Side-chain requirements of an antibody Fv designed against a Leucothrix RelE/ParE toxin

The target was a RelE/ParE family toxin from a type II toxin-antitoxin system of Leucothrix, of which the sequence used here may represent one domain. The site lay mainly in its N-terminal part, where a strand and the helical stretches that follow it present a mixture of hydrophobic, polar and charged side chains.

Target sequence: MEVRFTTPALTDLEELRSYLSTRSPSGLANVIRDIEATVKEIPGSINKGLRTPRDDVWEKISPKYQYRIPYYVRENIVYVLRVYHPRREPLNYEDIVNLT

Starting antibody Fv, heavy and light variable domains: VH: EVQLVESGPALVKPTQTLTLTCSFSGFSLSELFMIISWIRQPPGKALEWLALIFSLGHFNYITYSSSLKTRLTISKDTSKSQVVLTMTNMDPVDTATYYCARDSLNPSTPSFYFDLWGRGTLVTVSS VL: QPVLTQPPSASGTPGQRVTISCSGSSSNLDGSVISWYQQVPGTAPKLLIYGNNNRPSGVPDRFSGSKSATSASLAISGLQSEDEADYYCAAQDRIFTLYIVFGGGTKLTVL

In silico complex, binder last:
């Protein structure tokens, strides 16, 4: 099962890189590794993660740094919708898949 | 500043495999998050996107043009600051200038665009 | 894979306003983000407009972009002889960034 990132999810990753690259380069590498490992386990996992207010959206949490990774599956493809930390502004799950 | 430079053979014979290298100058470890595309342009014709590589940590996320996917392979070597494109079974219709370009992300208006282009390298496919 | 259609040519005289259109093969561009590229013959393309209507630093403000549900446009006001070039639109899916397509290009002639 293929994994794809949406534009908002890639934008979240770029903001994370921009913030940490000068403040904590080793921290950035560890956070990216934690997110990467979490995303890779989504395909074929029995454990879908946490439910969200939206029936078709599930959420994985990176175990070390607690990044939340909402995703949905469409046509046998996993779509990573966001990559965010809970201390940031809460997401609006009603429109998380309709970003135009 | 960051620059992209394409390198590879100027002449390839039909059925041979083309290997092109995109090299970065001014590259840093923070550029491990770059999205690089290959684009070609046959003489006097339109731009055609070929492939994209996006890196996340040690893993690469890759997309190919659907019409050419069976002939293309893209890879990234972060230690050499290079992206490599391989295209098999070259044919005279594949004669083109080949560009590498950086896809940039704008968080404010979430969008991707090619903000940096190499100068291109002409590949001629003939006997 | 969607096809972006541009007129093959456009023309104008110095000082005029010219527009170049870009339409999708479907009737709808709502899910797409448009960028525009200028290519002077013999050179690599250069970014002109990104995010439908944003100019990067160094691009004159006489270049502007717009997008509707069905099409996108590049407008060039105060046309100059140096604007003679090929112009390409490119589209990406706003949600699925791993898919990029170029329009067929428009040759702009400055009369």

Residues were numbered sequentially along each chain, not by an antibody convention, and the binder's are marked heavy or light. Each mutant was made from the best design so far, called the current lead, and compared with it. All structures and effects described here were predicted by computation, and none was checked by experiment. The starting design served as the first lead, although it could not be placed on the target with confidence.

The first mutation, heavy L105I in CDR-H3, was predicted to improve binding. Where the leucine version had lacked a reliable binding mode, the isoleucine rested against L10 and T11 on a target helix. The two side chains are equal in size and similarly hydrophobic, but isoleucine branches next to the backbone, which may have suited the helix surface or steadied the loop. With no dependable starting pose for comparison, this remained an inference. The mutant became the current lead.

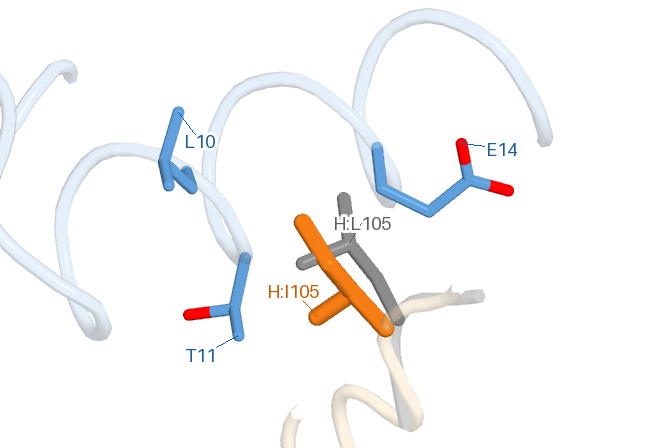
Heavy L105I beside target L10, T11 and E14, with the old side chain in gray, the new one in orange and the target's residues in blue. These views use one predicted model apiece and draw its polar contacts as dashes; some don't hold up in repeat predictions, and the text doesn't count them.

Heavy P110S, further along CDR-H3, left the ranking essentially unchanged. The proline had lain against target T7 and T11, whereas the serine only grazed them. Heavy I105 also lost its contact with target T11, while heavy L32 gained one with target R17. These losses and gains may have offset each other, and the lead was kept as it was.

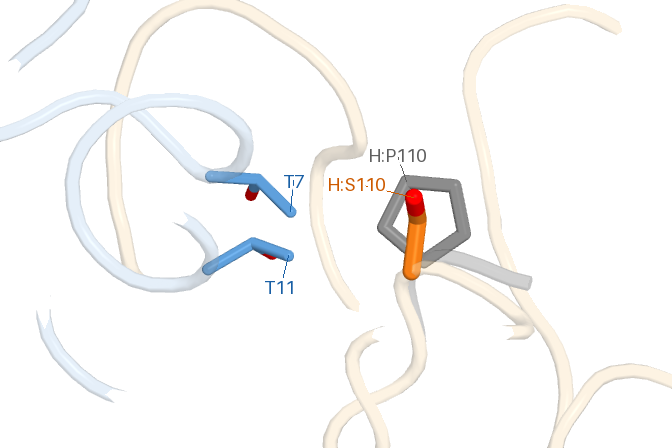
Heavy P110S with target T7 and T11.

In CDR-L3, light R94S ranked about the same as the current lead. The arginine had been linked to target T7 by a backbone hydrogen bond, and the serine made no lasting contact. Heavy L56 drew away from target E36 and light T97 from target T7, but heavy F112 now met target T7 and light L98 met target L10. The new nonpolar contacts plausibly made up for the losses. The mutation was not carried forward.

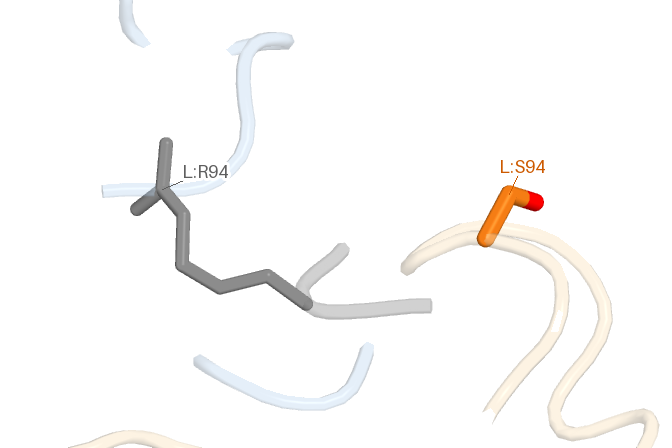
Light R94S, with the old binder laid onto the new pose and no target residue near enough to be drawn.

Heavy I105H was predicted to impair binding severely. The isoleucine's contacts with target L10 and T11 gave way to a complex that could no longer be modelled with confidence. A flat, polar imidazole ring is probably a poor substitute for a compact aliphatic group beside a leucine, although the uncertain pose allowed no detailed explanation. The isoleucine was retained.

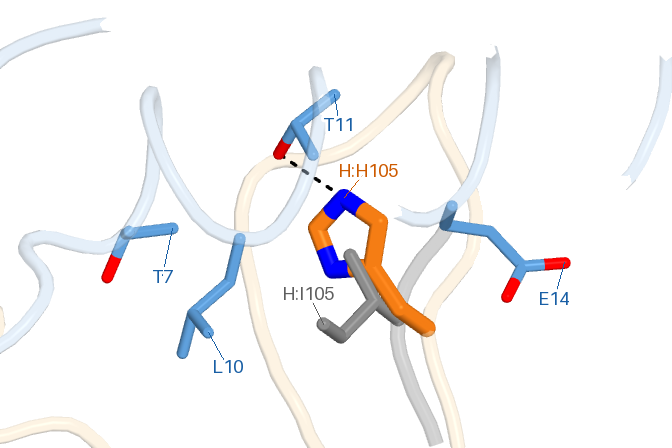
Heavy I105H with target T7, L10, T11 and E14.

The CDR-H2 mutant heavy L56V ranked worse. In the current lead, the leucine reached target F5, L13, I32 and E36, bridging a largely hydrophobic patch formed by the strand and helices. With valine, the binding mode became uncertain. Valine is still hydrophobic but is one carbon shorter, so it probably lacked the reach to span this patch, and the mutant was set aside.

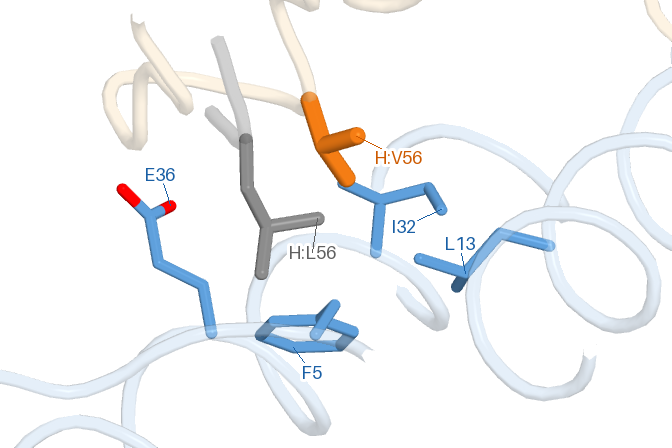
Heavy L56V with target F5, L13, I32 and E36.

Light Y99V was predicted to diminish binding. The tyrosine had formed a hydrogen bond with R4 on the target's N-terminal strand, while the valine held no consistent contact with the target. Nearby, target T7 lost light T97 as a partner and gained heavy F112. A short aliphatic side chain cannot reproduce the reach or hydrogen bonding of tyrosine, which was the likeliest reason for the decline. The lead kept its tyrosine.

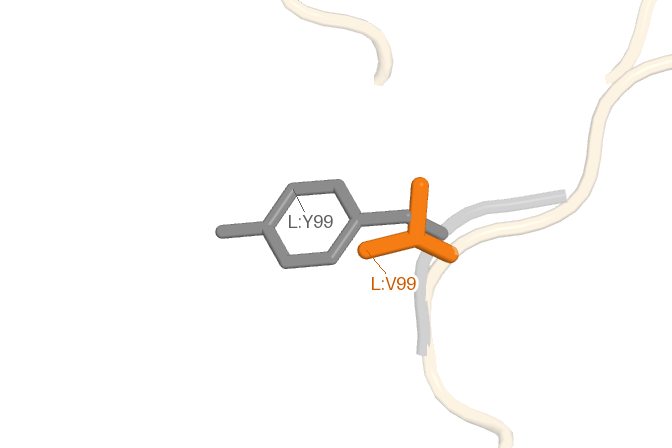
Light Y99V, shown with the old binder superimposed on the new pose and no target residue within drawing distance.

With heavy L56F, the design ranked worse than the current lead. The phenylalanine preserved the leucine's contacts with target L13, I32 and E36 and added target I35, but it no longer touched target F5. Heavy Y61 lost its contact with target F5 as well. The larger, more rigid ring thus appeared to engage the helices at the expense of the strand, suggesting that shape mattered here as well as hydrophobicity. It was not adopted.

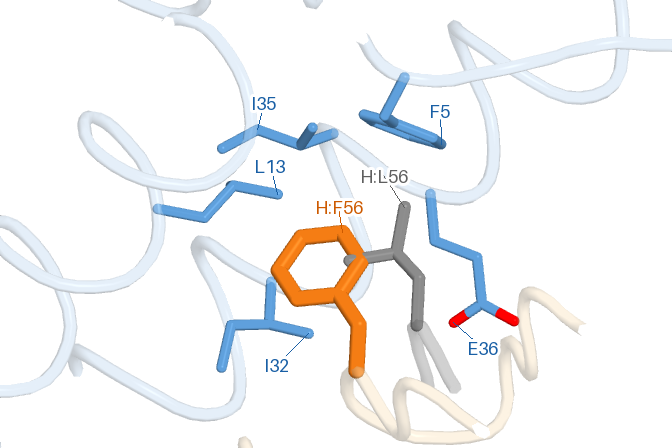
Heavy L56F among target F5, L13, I32, I35 and E36.

Heavy I105D made no appreciable difference to predicted binding. The aspartate gave up the isoleucine's contacts with target L10 and T11, only brushing target R17, and the pose shifted. Heavy L56 moved from target F5 and E36 to target R17, and heavy H58 lost its backbone hydrogen bond to target E36. In exchange, heavy F59 met target L13 and light L98 met target L10. The tie therefore seemed to reflect a different arrangement of similar merit, and did not show that a carboxylate could fill the isoleucine's place. The lead was unchanged.

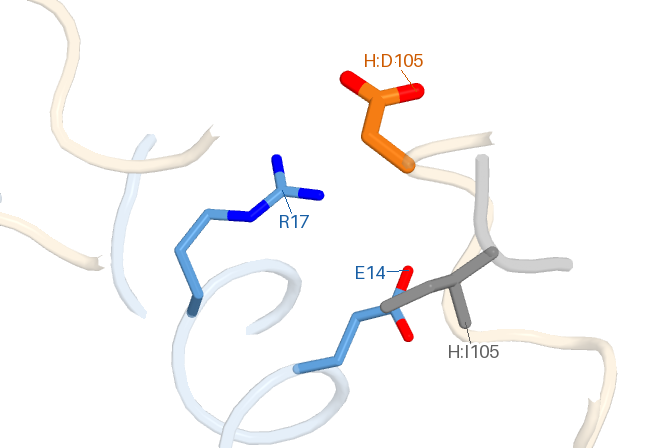
Heavy I105D near target E14 and R17, with the old binder laid onto the new pose.

Heavy P110G ranked level with the current lead. Glycine, having no side chain, made only glancing contact with target T7 and T11, where the proline ring had rested, and no other contacts changed. In this background, neither the ring's packing nor its restraint on the backbone appeared to contribute much. The proline stayed.

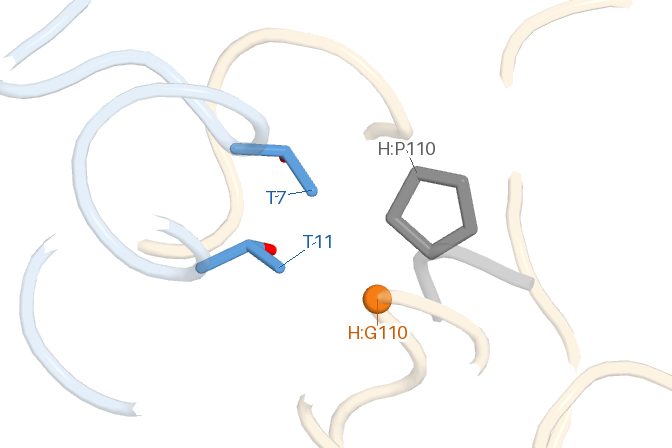
Heavy P110G with target T7 and T11.

Light T97M, in CDR-L3, was predicted to boost binding. The threonine had touched target T7, whereas the methionine extended to target L10, and heavy F112 took up contact with target T7. A long, flexible, nonpolar side chain is well suited to an exposed leucine, and the benefit may have come from covering this part of the helix more fully with both antibody chains. The mutant became the current lead, now carrying heavy L105I + light T97M.

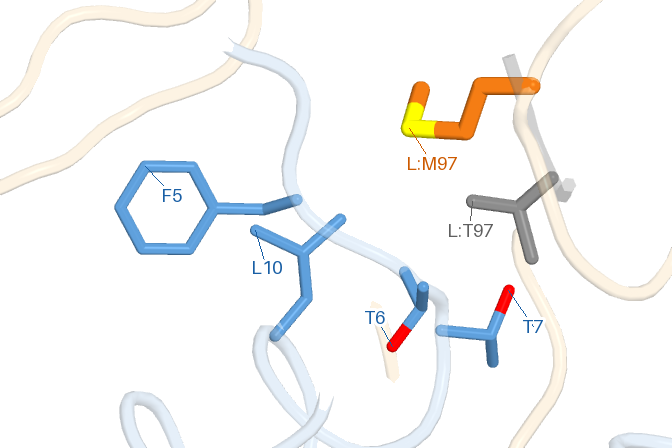
Light T97M with target F5, T6, T7 and L10.

Heavy G57R, in CDR-H2, ranked far worse than this new lead. The glycine had made only faint contact with target I32 and E36. The arginine formed a backbone hydrogen bond to target E36, but also brought its positive charge close to target R33. Heavy L32 lost target L28, heavy L56 lost target F5, and light I95 lost a backbone hydrogen bond to target T7. New contacts of light I95 with target T6 and light F96 with target Y72 evidently did not compensate. Charge repulsion, perhaps aggravated by bulk, was the probable cause, and the mutation was dropped.

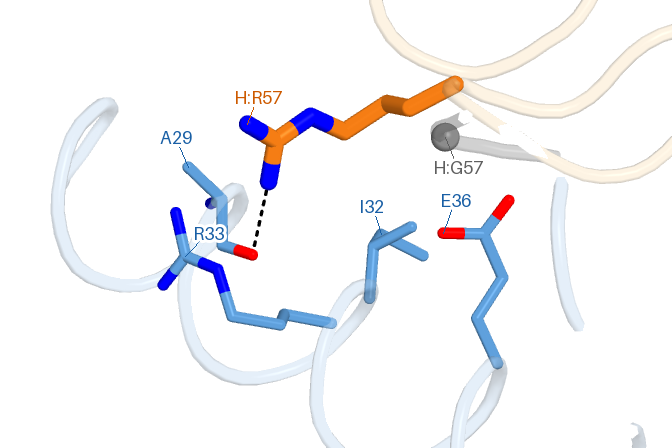
Heavy G57R with target A29, I32, R33 and E36.

Heavy K57 was introduced next, and this mutation, heavy G57K, was predicted to impair binding. Unlike the glycine, the lysine placed a positive charge near target R33, and heavy L32 again parted from target L28. Heavy H58 gained contact with target E36, as did light F96 with target Y72. The penalty was smaller than with arginine, but both results pointed toward electrostatic repulsion. Without a neutral or acidic replacement, charge could not be separated from the cost of losing glycine, which remained in the lead.

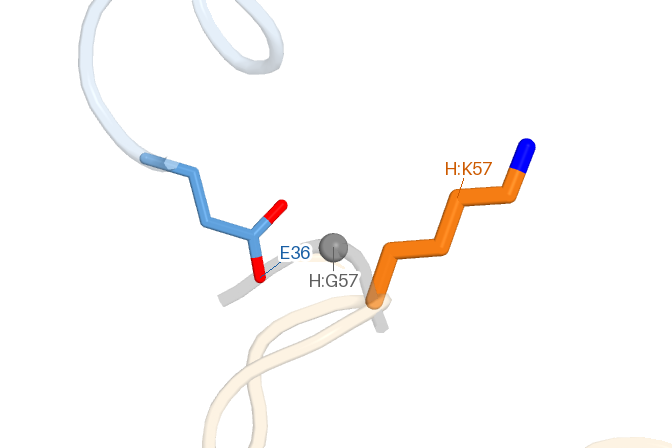
Heavy G57K with target E36.

The light R94Y mutant ranked worse. In the current lead, the arginine both made the backbone hydrogen bond to target T7 and leaned against T100 at the target's C-terminus. Tyrosine kept the hydrogen bond but not the C-terminal contact. Light I95 gained target T6, while heavy F33 lost target I32. The arginine had not been resting on target T100 when serine was tolerated in its place, so it may have become more useful in the newer lead. It was retained.

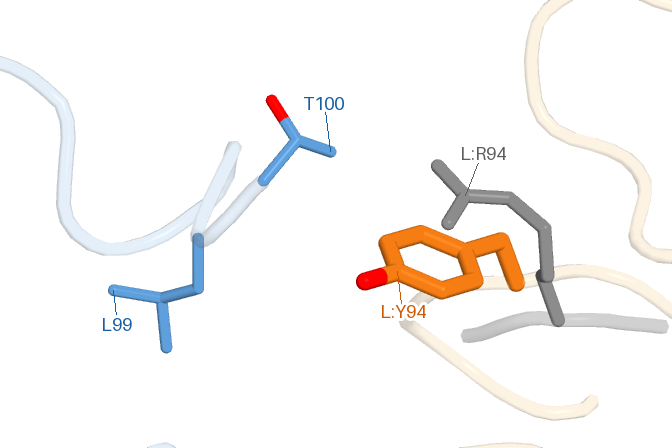
Light R94Y with target L99 and T100.

Heavy L56Y was predicted to diminish binding sharply. The tyrosine still met target I32 and E36, but forfeited the leucine's contacts with target F5 and L13. Heavy I105 lost target E14, although heavy P107 gained target T11 and light F96 gained target Y72. An aromatic ring had already fared poorly at this position, and adding a hydroxyl that is costly to bury among nonpolar side chains probably worsened the mismatch. The leucine stayed in place.

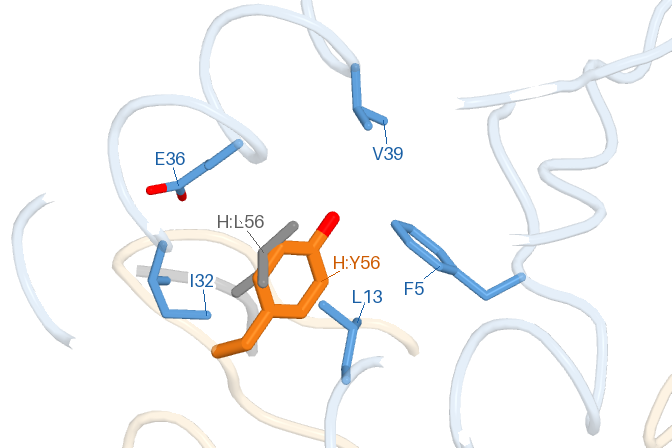
Heavy L56Y among target F5, L13, I32, E36 and V39.

Light R94V ranked worse than the current lead. Like tyrosine, valine preserved the backbone hydrogen bond to target T7 but lost the contact with target T100. Heavy F33 again separated from target I32, while light F96 picked up target Y72. That a large ring and a small branched group shared these losses suggested that the arginine's long, flexible side chain mattered in this background. The mutation was not kept.

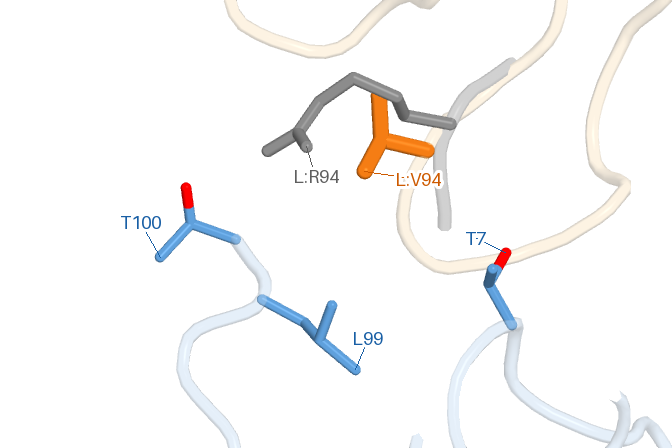
Light R94V with target T7, L99 and T100.

Heavy P110S, now made in the lead containing light T97M, was predicted to improve binding greatly. The proline had simply rested against target T11, whereas the serine formed a hydrogen bond with it, a natural pairing for small hydroxyl-bearing residues. Elsewhere, heavy L29 gained a backbone hydrogen bond to target R17, heavy L32 reached target I32 and heavy F59 reached target V39, although light M97 left target L10. The same mutation had been neutral in a lead that differed only at light position 97. The methionine may therefore have favored a pose in which the serine could bond, though the contacts did not reveal how. This mutant became the lead.

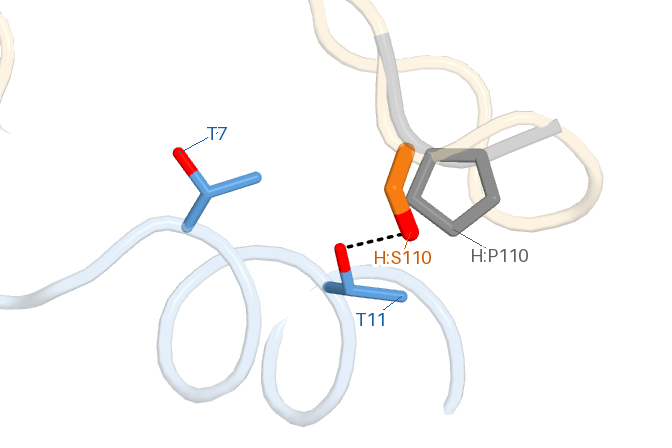
Heavy P110S beside target T7 and T11.

The best design overall thus combined heavy L105I + heavy P110S + light T97M. It ranked far better than the starting design, and its interface was predicted with confidence.

Final sequence: VH: EVQLVESGPALVKPTQTLTLTCSFSGFSLSELFMIISWIRQPPGKALEWLALIFSLGHFNYITYSSSLKTRLTISKDTSKSQVVLTMTNMDPVDTATYYCARDSINPSTSSFYFDLWGRGTLVTVSS VL: QPVLTQPPSASGTPGQRVTISCSGSSSNLDGSVISWYQQVPGTAPKLLIYGNNNRPSGVPDRFSGSKSATSASLAISGLQSEDEADYYCAAQDRIFMLYIVFGGGTKLTVL

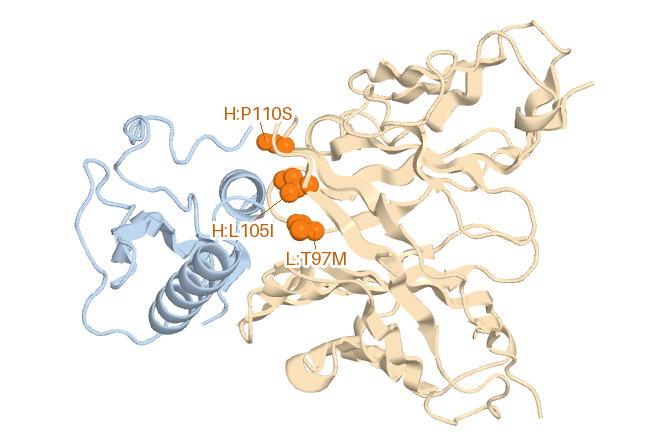
The whole final complex, with the target in pale blue, the binder in pale orange and the side chains that differ from the start as orange spheres.

Taken together, the predictions favored a binder that covered the target's nonpolar strand and helix surfaces and surrounded them with hydrogen bonds. In the final model, heavy F54, L56, F59 and Y61 gathered around target F5, while heavy L29, L32 and F33 covered a surface including target L13, L28 and I32. Heavy I105 and F112 lay against target L10, and light F96 reached target T6, Y79 and L99. Hydrogen bonds, many involving backbone atoms, tied CDR-H1 to target R17, heavy H58 to target E36, heavy I62 and T63 to target R4, and light R94 and I95 to target T7. Most of these positions were never mutated, so their roles rested on the modelled structure alone.

Among the positions that were varied, the predictions favored aliphatic side chains of a particular shape: leucine at heavy 56, and isoleucine at heavy 105, where aspartate drew level only with a shifted pose. They favored methionine at light 97 and, in its presence, a small hydrogen-bonding serine at heavy 110 opposite target T11. Glycine at heavy 57, arginine at light 94 and tyrosine at light 99 were best left in place, although neither light Y99 nor light M97 figured among the final contacts. The changes to avoid were shortening heavy L56 or making it aromatic, placing histidine at heavy 105, substituting tyrosine or valine at light 94 or valine at light 99, and bringing a positive charge at heavy 57 close to target R33.